# Substitutions in a minibinder against the ribosomal silencing factor RsfS

The starting design was an 89-residue minibinder that lay against bacterial RsfS using its first two helices and the loop between them.

Target: MKNVKNTLNSKHMLSTISNLLSEHHAINITTIDVKQTTSFTDFMLICEGTSQRHIEALVDELIKSPLITVRNKSQNKCKDDLWMVVDCLDVVVHIMHKDARHHYQLEKLWEPI

Starting binder: SAARRRFAKELLRELAEGGVKNPYAVYYIAMSLAEVAGVSKKTAIRKKIERLFREKIDTGDADVKELLEAIMEEIEKNNGPDFSWAEVQ

Structure prediction before any mutation:
């Protein structure tokens, strides 16, 4: 594929995002390959922040990184939620407080049952 | 994937009734659920959900319950007559 330099491999983008989140202390980072089940992205990444402020800081780090393209930069109007979503095109990132993650169990959408 | 559809319905109901106030969370979950529920015409449904989402956000009418109900109706309408949340086994 000739356009690799201009279209980062989605696994490479996933690694870049995962490393950035880990550097800023996101907890329980889980990734799910959704290429076979979803047409709007390649990977779902689910992680935890410890507080609304921490979750917002994680979102801000993703938005300001020059290595990551974010589609929904203007979502900050909904800051009173403990569940933020960052659409990084090939990777959709869910950053949740532990209570919300435990309650909704989002990962089960993609697990064999 | 009947188990996934049942989980999807329960998740949508909890989103509508629960404390989730972020319409972006509802939007991306609804998009995910539409794909998992065995949706036909995925591109058309995605565009309609995006339009509904933008209309609610742009007008400042960010009632998560109303947005979720509108998205569920679009998913049901575009999956044909044999789609049913109630048939999840």
């Amino acid at each position: 594929m000739k356009n690799v330099k201009n279209t980062l491999n989605s696994k490479h983008m996933l690694s870049t995002i995962s490393n950035l989140l880990s550097e800023h202390h996101a907890i329980n980072i889980t990734t799910i390959d959704v290429k076979q089940t979803t047409s709007f992205t390649d990977f779902m990444l689910i992680c935890e922040g410890t507080s609304q402020r921490h979750i917002e800081a994680l979102v801000d780090e993703l938005i300001k990184s020059p290595l990551i393209t974010v589609r929904n930069k203007s979502q900050n109007k909904c800051k009173d939620d403990l569940w933020m979503v960052v659409d990084c095109l090939d990777v959709v990132v869910h950053i949740m407080h532990k209570d919300a993650r435990h309650h909704y169990q989002l990962e089960k959408l993609w697990e064999p049952i | 994937s009947a188990a996934r559809r049942r989980f999807a319905k329960e998740l949508l109901r909890e989103l509508a009734e629960g404390g989730v106030k972020n319409p972006y969370a509802v939007y991306y979950i609804a998009m995910s659920l539409a794909e998992v529920a065995g949706v036909s015409k995925k591109t058309a449904i995605r565009k309609k959900i995006e339009r509904l989402f933008r209309e609610k956000i742009d007008t400042g009418d960010a009632d998560v319950k109303e947005l979720l109900e509108a998205i569920m109706e679009e998913i049901e309408k575009n999956n044909g007559p044999d789609f049913s949340w109630a048939e999840v086994q």

Helix 1 ran along the target's helical stretch from H103 to W110. The loop met target D81 and W83, while helix 2 crossed the strand residues W83, V85 and V92 and reached the target's T38–F40 loop. All structures and effects described here were computed, not measured, with each outcome resting on how a model judged the predicted interface. Every substitution was in the binder.

## The first two helices and their connecting loop

Round 1 combined R4->Q, Y24->D and E35->D. R4 had hydrogen bonded to the backbone of target L109 and E111, Y24 had rested on target N72 and Q75, and E35 had lain along target T38–F40, bonding to S39. Predicted affinity was essentially unchanged, and the starting design was kept. Q4 retained only the E111 bond, D24 hardly reached the target, and D35 preserved the bonding to S39. The lost contacts were apparently dispensable or offset.

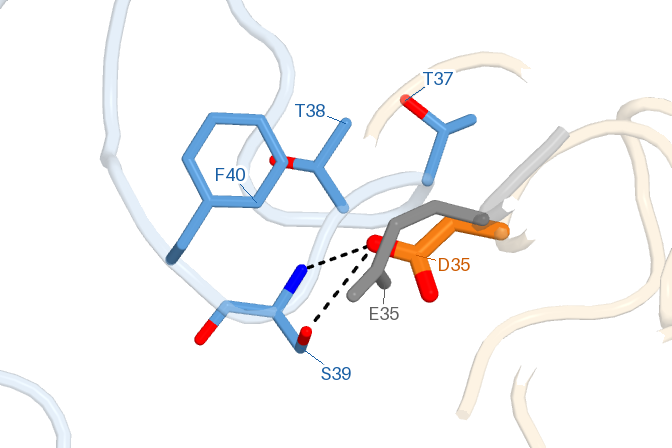
E35->D beside target T37–F40, with the old side chain gray, the new one orange and target residues blue. Here and below, any dashes link polar atoms that lie close in one sampled model; some don't hold up in repeat predictions, and the text doesn't count them.

Round 2 tried V20->I in the loop, where valine touched target W83 and Y104. It made no appreciable difference to predicted binding and was not retained. Isoleucine met the same aromatic rings, so its extra carbon seemed to fit without adding anything.

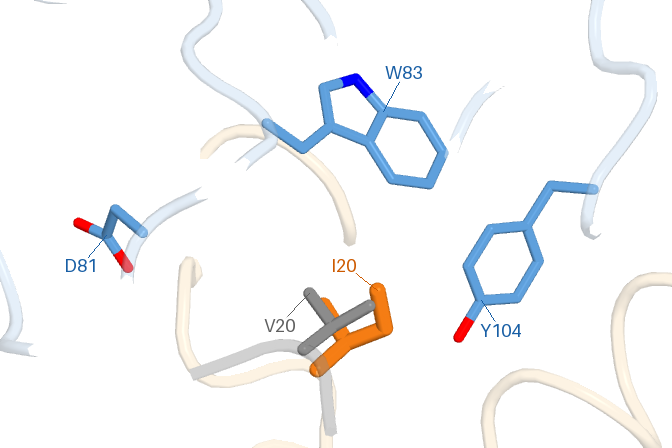
V20->I with target D81, W83 and Y104.

Round 3 brought E14->F, N22->F and E35->K. E14 had hydrogen bonded to target H103, N22 to target D81 and the W83 backbone, and E35 to target S39. The set was predicted to weaken binding, and the variant could not be placed reliably on the target. Phenylalanine cannot supply side-chain hydrogen bonds and lysine reversed a charge, so any of the three might have contributed.

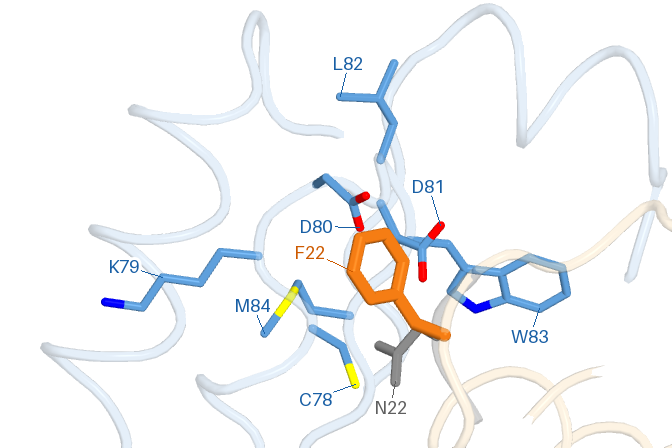
N22->F laid onto the earlier design's pose, beside target C78–M84.

In round 4 the substitutions were N22->Y, P23->W and Y28->W. N22 had bonded to the target at D81 and W83, and P23 had grazed C78. Y28 had covered target V85, D87 and V92, hydrogen bonding to D87. Predicted affinity was much lower, and the binding arrangement was uncertain. Three larger aromatics may have crowded the surface, and tryptophan lacked the hydroxyl that suited D87.

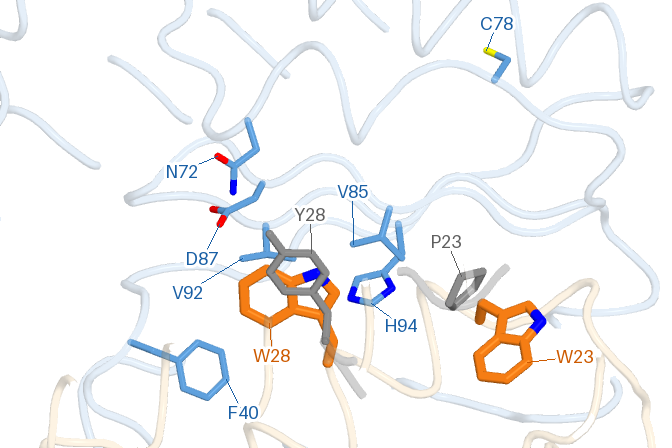
Y28->W and P23->W with target residues including C78, V85, D87 and V92.

Round 5 introduced V20->P, Y24->P and A25->P. V20 had contacted target W83 and Y104, Y24 target N72 and Q75, and A25 target W83. Together they were predicted to weaken binding greatly, with no trustworthy placement. Proline restricts the backbone, and so many close together may have distorted the entry into helix 2, though no single one could be blamed.

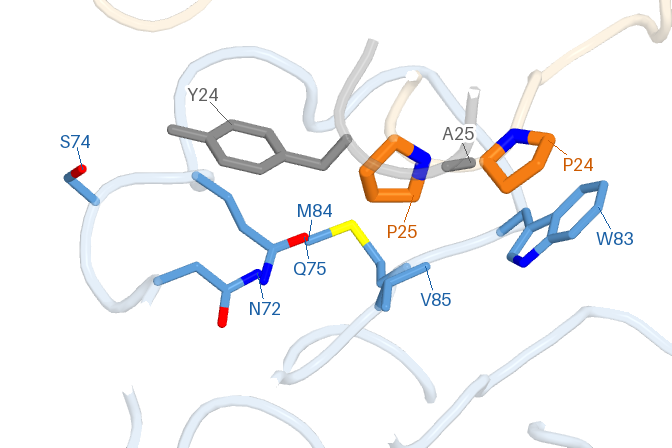
Y24->P and A25->P laid onto the earlier design's pose, near target N72, Q75, W83 and V85.

## Contacts around the target's C-terminal helix and strands

Round 6 made F7->K, S32->T and L68->V. F7 had leaned on target K108 and L109, S32 had touched target W110, and L68 in helix 4 had no consistent target contact. Predicted affinity was higher, and this became the best design so far. K7 and T32 only brushed the target, and V68 stayed clear of it. Binder R4 gained packing on target L109 and Y24 on V85, but E14 lost its H103 bond, and V20 and I29 left W83. These mixed changes did not explain the gain.

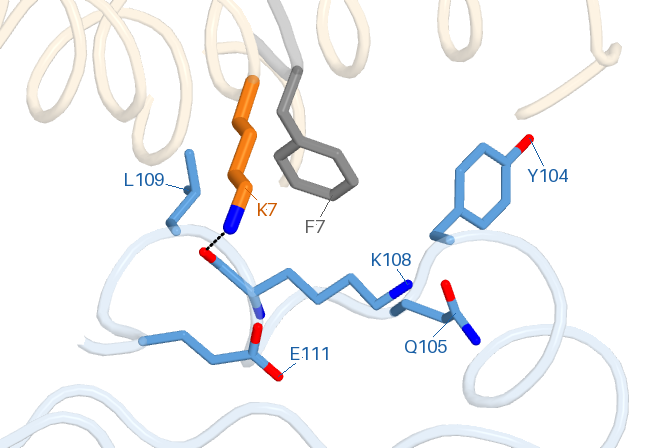
F7->K beside target Y104, K108 and L109.

Round 7 tested E14->R, N22->R and T32->R on that new design. E14 had rested on target Y104, N22 had bonded to target Q75 and the W83 backbone, and T32 had skimmed target F40, L109 and W110. The arginines were predicted to weaken binding. Yet R14 bonded to the target's H103 backbone, R22 formed a salt bridge with D80, and R32 bonded to the T37 and L109 backbones. Meanwhile, N22's original bonds and R4's bond to L109 disappeared. Burying and immobilizing long charged side chains may have cost more than the new contacts returned.

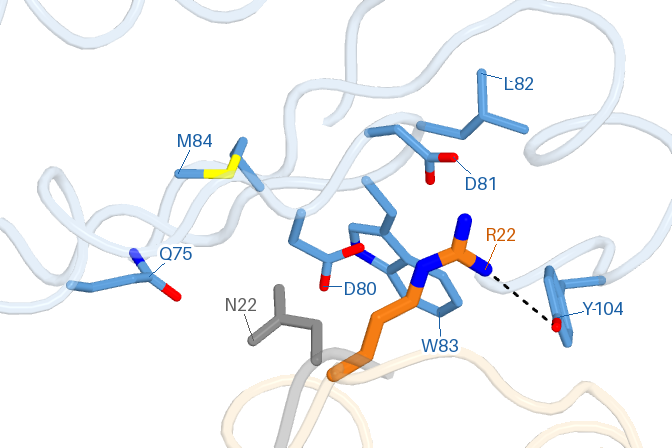
N22->R with target Q75, D80, W83 and Y104.

A3->R, R4->P and Y28->S went into round 8. A3 had touched target I113, R4 had packed against and bonded to target L109, and Y28 had spanned target F40, V85, D87 and V92. Predicted affinity was far lower, and no dependable complex emerged. Serine could not cover the tyrosine's broad patch, and proline may have disturbed helix 1 while removing the arginine's bond.

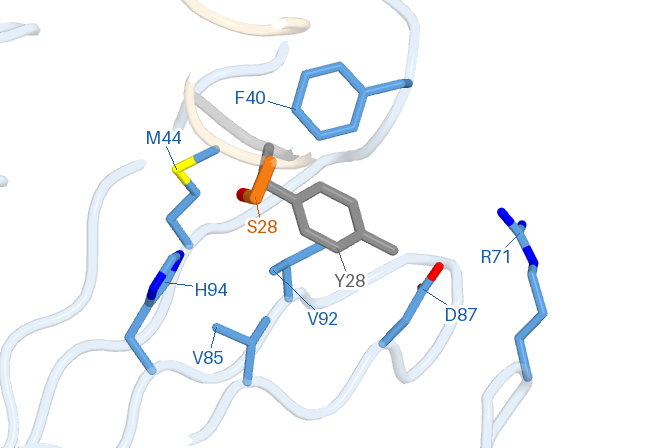
Y28->S with target F40, V85, D87 and V92.

Round 9 paired R4->E with A25->S and T32->V. R4 had held target L109, A25 had sat on target W83, and T32 had lightly met target F40, L109 and W110. The result was lower predicted affinity. S25 bonded to the target's W83 and V85 backbones and V32 nestled against F40, M44 and W110, but E4 scarcely reached L109. Glutamate cannot donate a hydrogen bond to a backbone carbonyl, making it a plausible, unproven culprit.

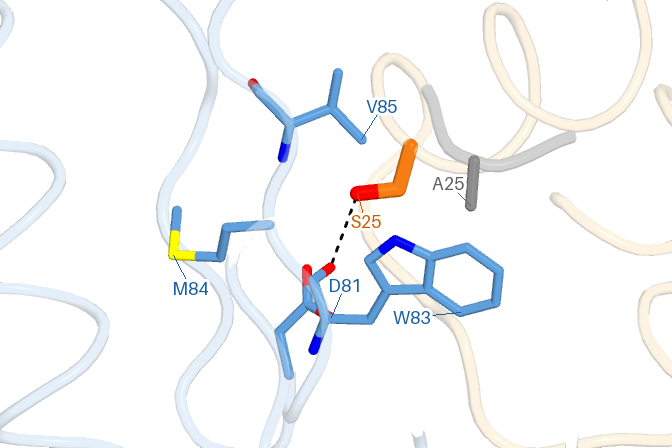
A25->S beside target D81 and W83–V85.

Round 10 changed only E35->L, replacing a glutamate that lay on target T38 and F40 and bonded to S39. This was predicted to weaken binding. Leucine kept the packing but lost the hydrogen bond, and added contacts with target W83 and L109 elsewhere did not compensate. The target loop seemed to need a polar partner here.

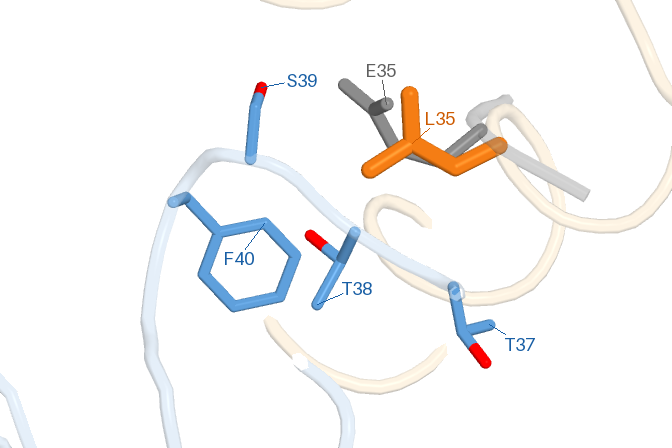
E35->L against target T37–F40.

Round 11 used K7->L, Y28->K and T32->R. K7 had been in light contact with target K108 and L109, Y28 had covered the patch around target V85 and D87, and T32 had been at the edge of target W110. Predicted affinity was much lower, with no reliable docked position. R32 had still allowed a defined complex in round 7, so suspicion fell more on losing Y28, although it was never changed alone.

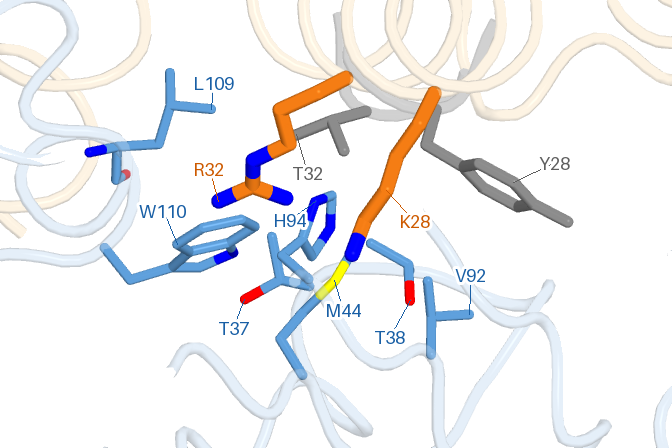
Y28->K and T32->R laid onto the earlier design's pose, near target V92, H94, L109 and W110.

## Around target W83 and Y104

Round 12 tried A25->P by itself, near the start of helix 2, where alanine touched target W83. It was predicted to strengthen binding greatly, giving a new best design so far. P25 packed against both W83 and V85, and binder K7 gained a bond to the target's Y104 backbone, though A3 left I113. Proline often fits a helix's first turn, and its ring probably filled this hydrophobic spot while stiffening the backbone. The loss in round 5 therefore seemed to depend on the accompanying prolines.

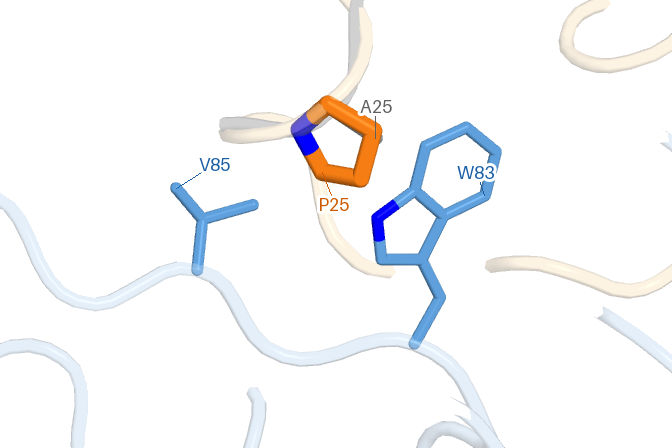
A25->P with target W83 and V85.

In round 13, L15->F replaced a helix 1 leucine lying against target W83 and Y104. Predicted affinity came out lower. Phenylalanine touched the same residues, and binder E14 even regained its bond to target H103. The contacts offered no clear explanation, though a rigid ring may have fitted less well than leucine.

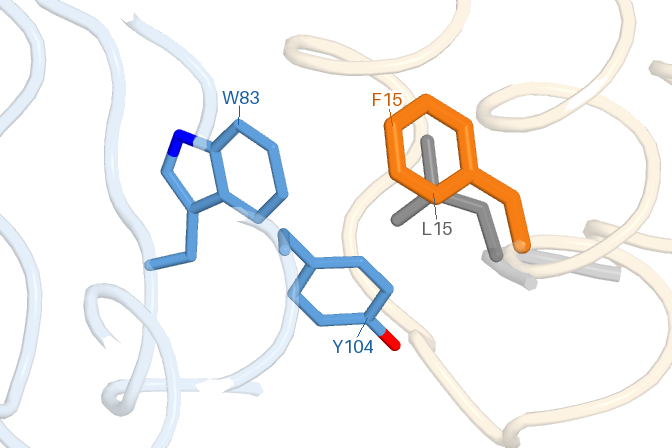
L15->F with target W83 and Y104.

Round 14 combined G18->D, E35->D and N78->E. G18 had just grazed target Y104, E35 had touched target T38 and bonded to S39, and N78 in helix 4 had no lasting target contact. The combination was predicted to strengthen binding and was carried forward as the best design so far. D18 hydrogen bonded to target H103 and Y104, D35 bonded to both the side chain and backbone of S39, and E78 remained outside the interface. Binder R4 also gained a bond to the target's W110 backbone, and N22 to D81. Short carboxylates appeared well matched to these polar groups, but the credit belonged to the whole set.

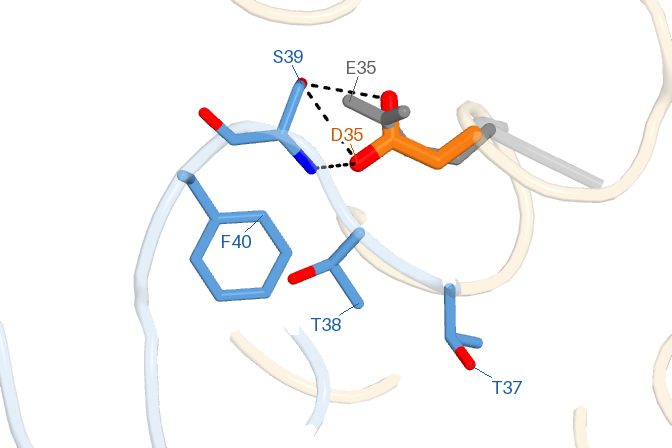
E35->D beside target T37–F40.

Round 15 applied V20->P, Y24->E and E74->K. V20 had only brushed target Y104, Y24 had lain across target N72, Q75 and V85, and E74 had no regular target partner. Predicted affinity was lower. P20 barely reached D81, E24 kept Q75 and V85 but lost N72, and K74 made no stable contact. Binder N22 also lost its D81 bond, while L11 and I29 left target L109. Proline may have reshaped the loop, since losing the tyrosine had been tolerated in round 1.

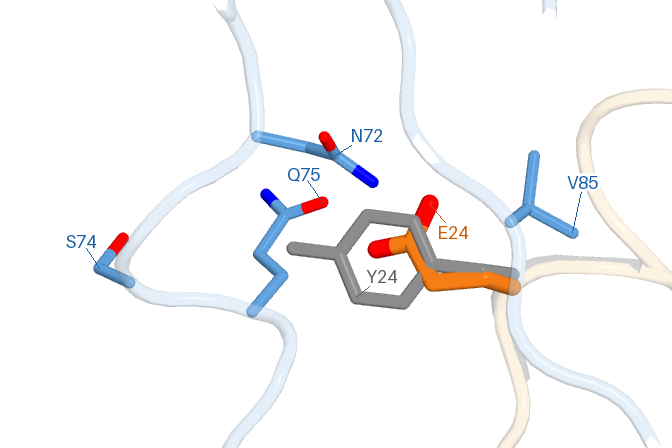
Y24->E with target N72, S74, Q75 and V85.

Round 16 made L15->F, P81->V and W85->L. L15 had packed on target W83 and Y104, while binder P81 and W85 sat in a loop without consistent target contact. These were predicted to weaken binding sharply. F15 kept the leucine's partners and the loop positions stayed off the target, but binder R4 lost its hold on target W110 and I113. Poor fit at position 15, a change in the binder's own packing, or both could have been responsible.

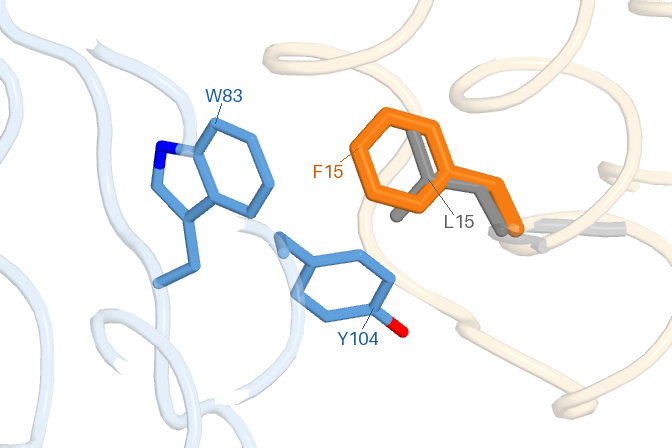
L15->F beside target W83 and Y104.

## The hydrophobic face between helices 1 and 2

Round 17 shortened one side chain with I29->V. The isoleucine had reached target W83, L106 and L109. Predicted affinity was lower with valine, which touched only W83. Binder R4 and T32 also lost their hydrogen bonds to target W110. The missing carbon probably left a gap against the two leucines.

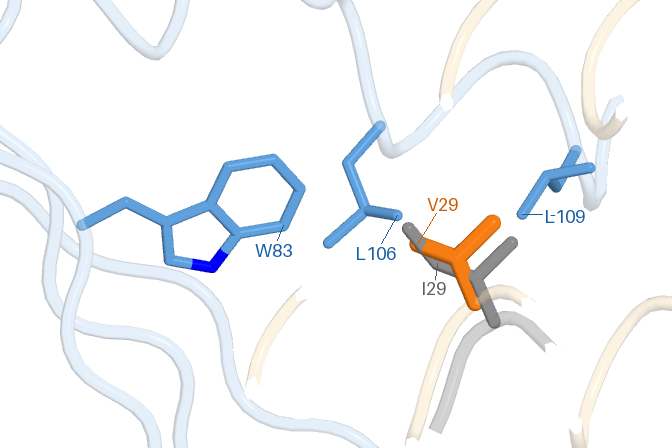
I29->V with target W83, L106 and L109.

Round 18 tested L15->F alone on the best design so far, where leucine still met target W83 and Y104. Predicted affinity was far lower. F15 contacted both, but binder R4 lost its bond to the target's W110 backbone and Y28 lost target F40. The bulkier ring may have shifted the binder. A large loss evidently did not require the loop substitutions of round 16.

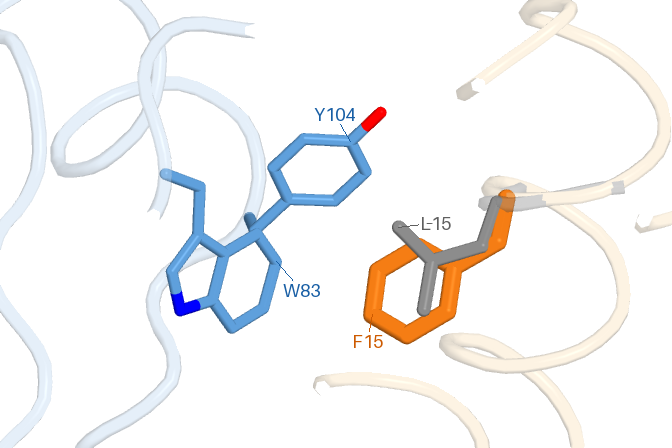
L15->F against target W83 and Y104.

Round 19 made L33->A in helix 2, at a position that by then had no persistent target contact. The substitution was predicted to weaken binding. Alanine did not engage the target either, but binder R4 lost its contacts with target T37, W110 and I113. L33 may have supported the packing that positioned helix 1.

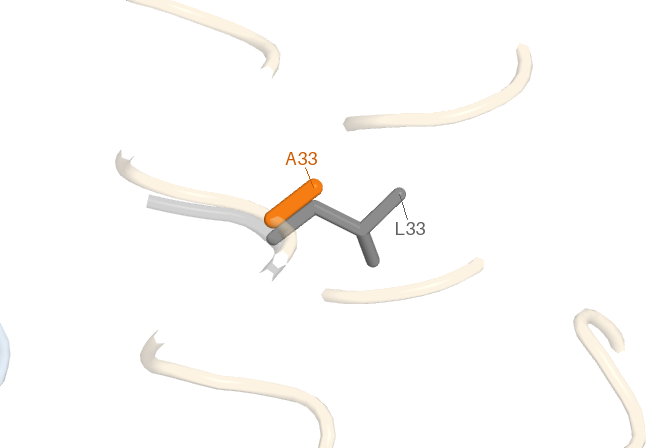
L33->A, with no target residue close enough to be drawn.

## What the predictions favor against RsfS

The best design overall came from round 14 and carried F7->K, G18->D, A25->P, S32->T, E35->D, L68->V and N78->E. Its predicted affinity was much higher than the starting design's, and its interface was modelled with confidence.

Final binder: SAARRRKAKELLRELAEDGVKNPYPVYYIAMTLADVAGVSKKTAIRKKIERLFREKIDTGDADVKELVEAIMEEIEKENGPDFSWAEVQ

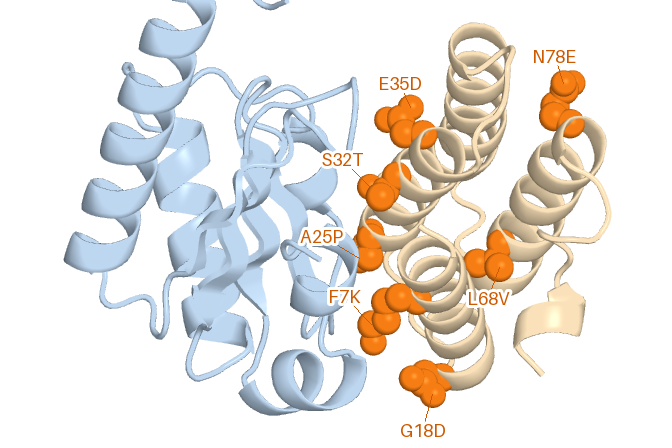
The final complex, with the target pale blue, the binder pale orange and side chains that differ from the start as orange spheres.

The predictions favored closely fitted aliphatic side chains on the target's hydrophobic center. Binder L15 suited target W83 and Y104, P25 suited W83 and V85, and I29 bridged W83, L106 and L109. Binder L11 also covered target Y104 and L109, but was never varied. Tyrosine at position 28 offered a ring for target F40, V85 and V92 and a hydroxyl for D87, though its importance was inferred only from combined substitutions.

Around that center, the favored design used hydrogen bonds: binder R4 to the target's L109–E111 backbone, D18 to H103 and Y104, N22 to Q75, D81 and W83, T32 to W110, and D35 to S39. Of these positions, only 35 was tested alone, and it favored a hydrogen-bonding side chain over leucine.

The predictions argued against phenylalanine at 15, shortening I29, making position 35 nonpolar, and trimming L33 even though it lay off the interface. Clusters of prolines, large aromatics or arginines also fared poorly, whereas one proline at position 25 gave the largest predicted gain.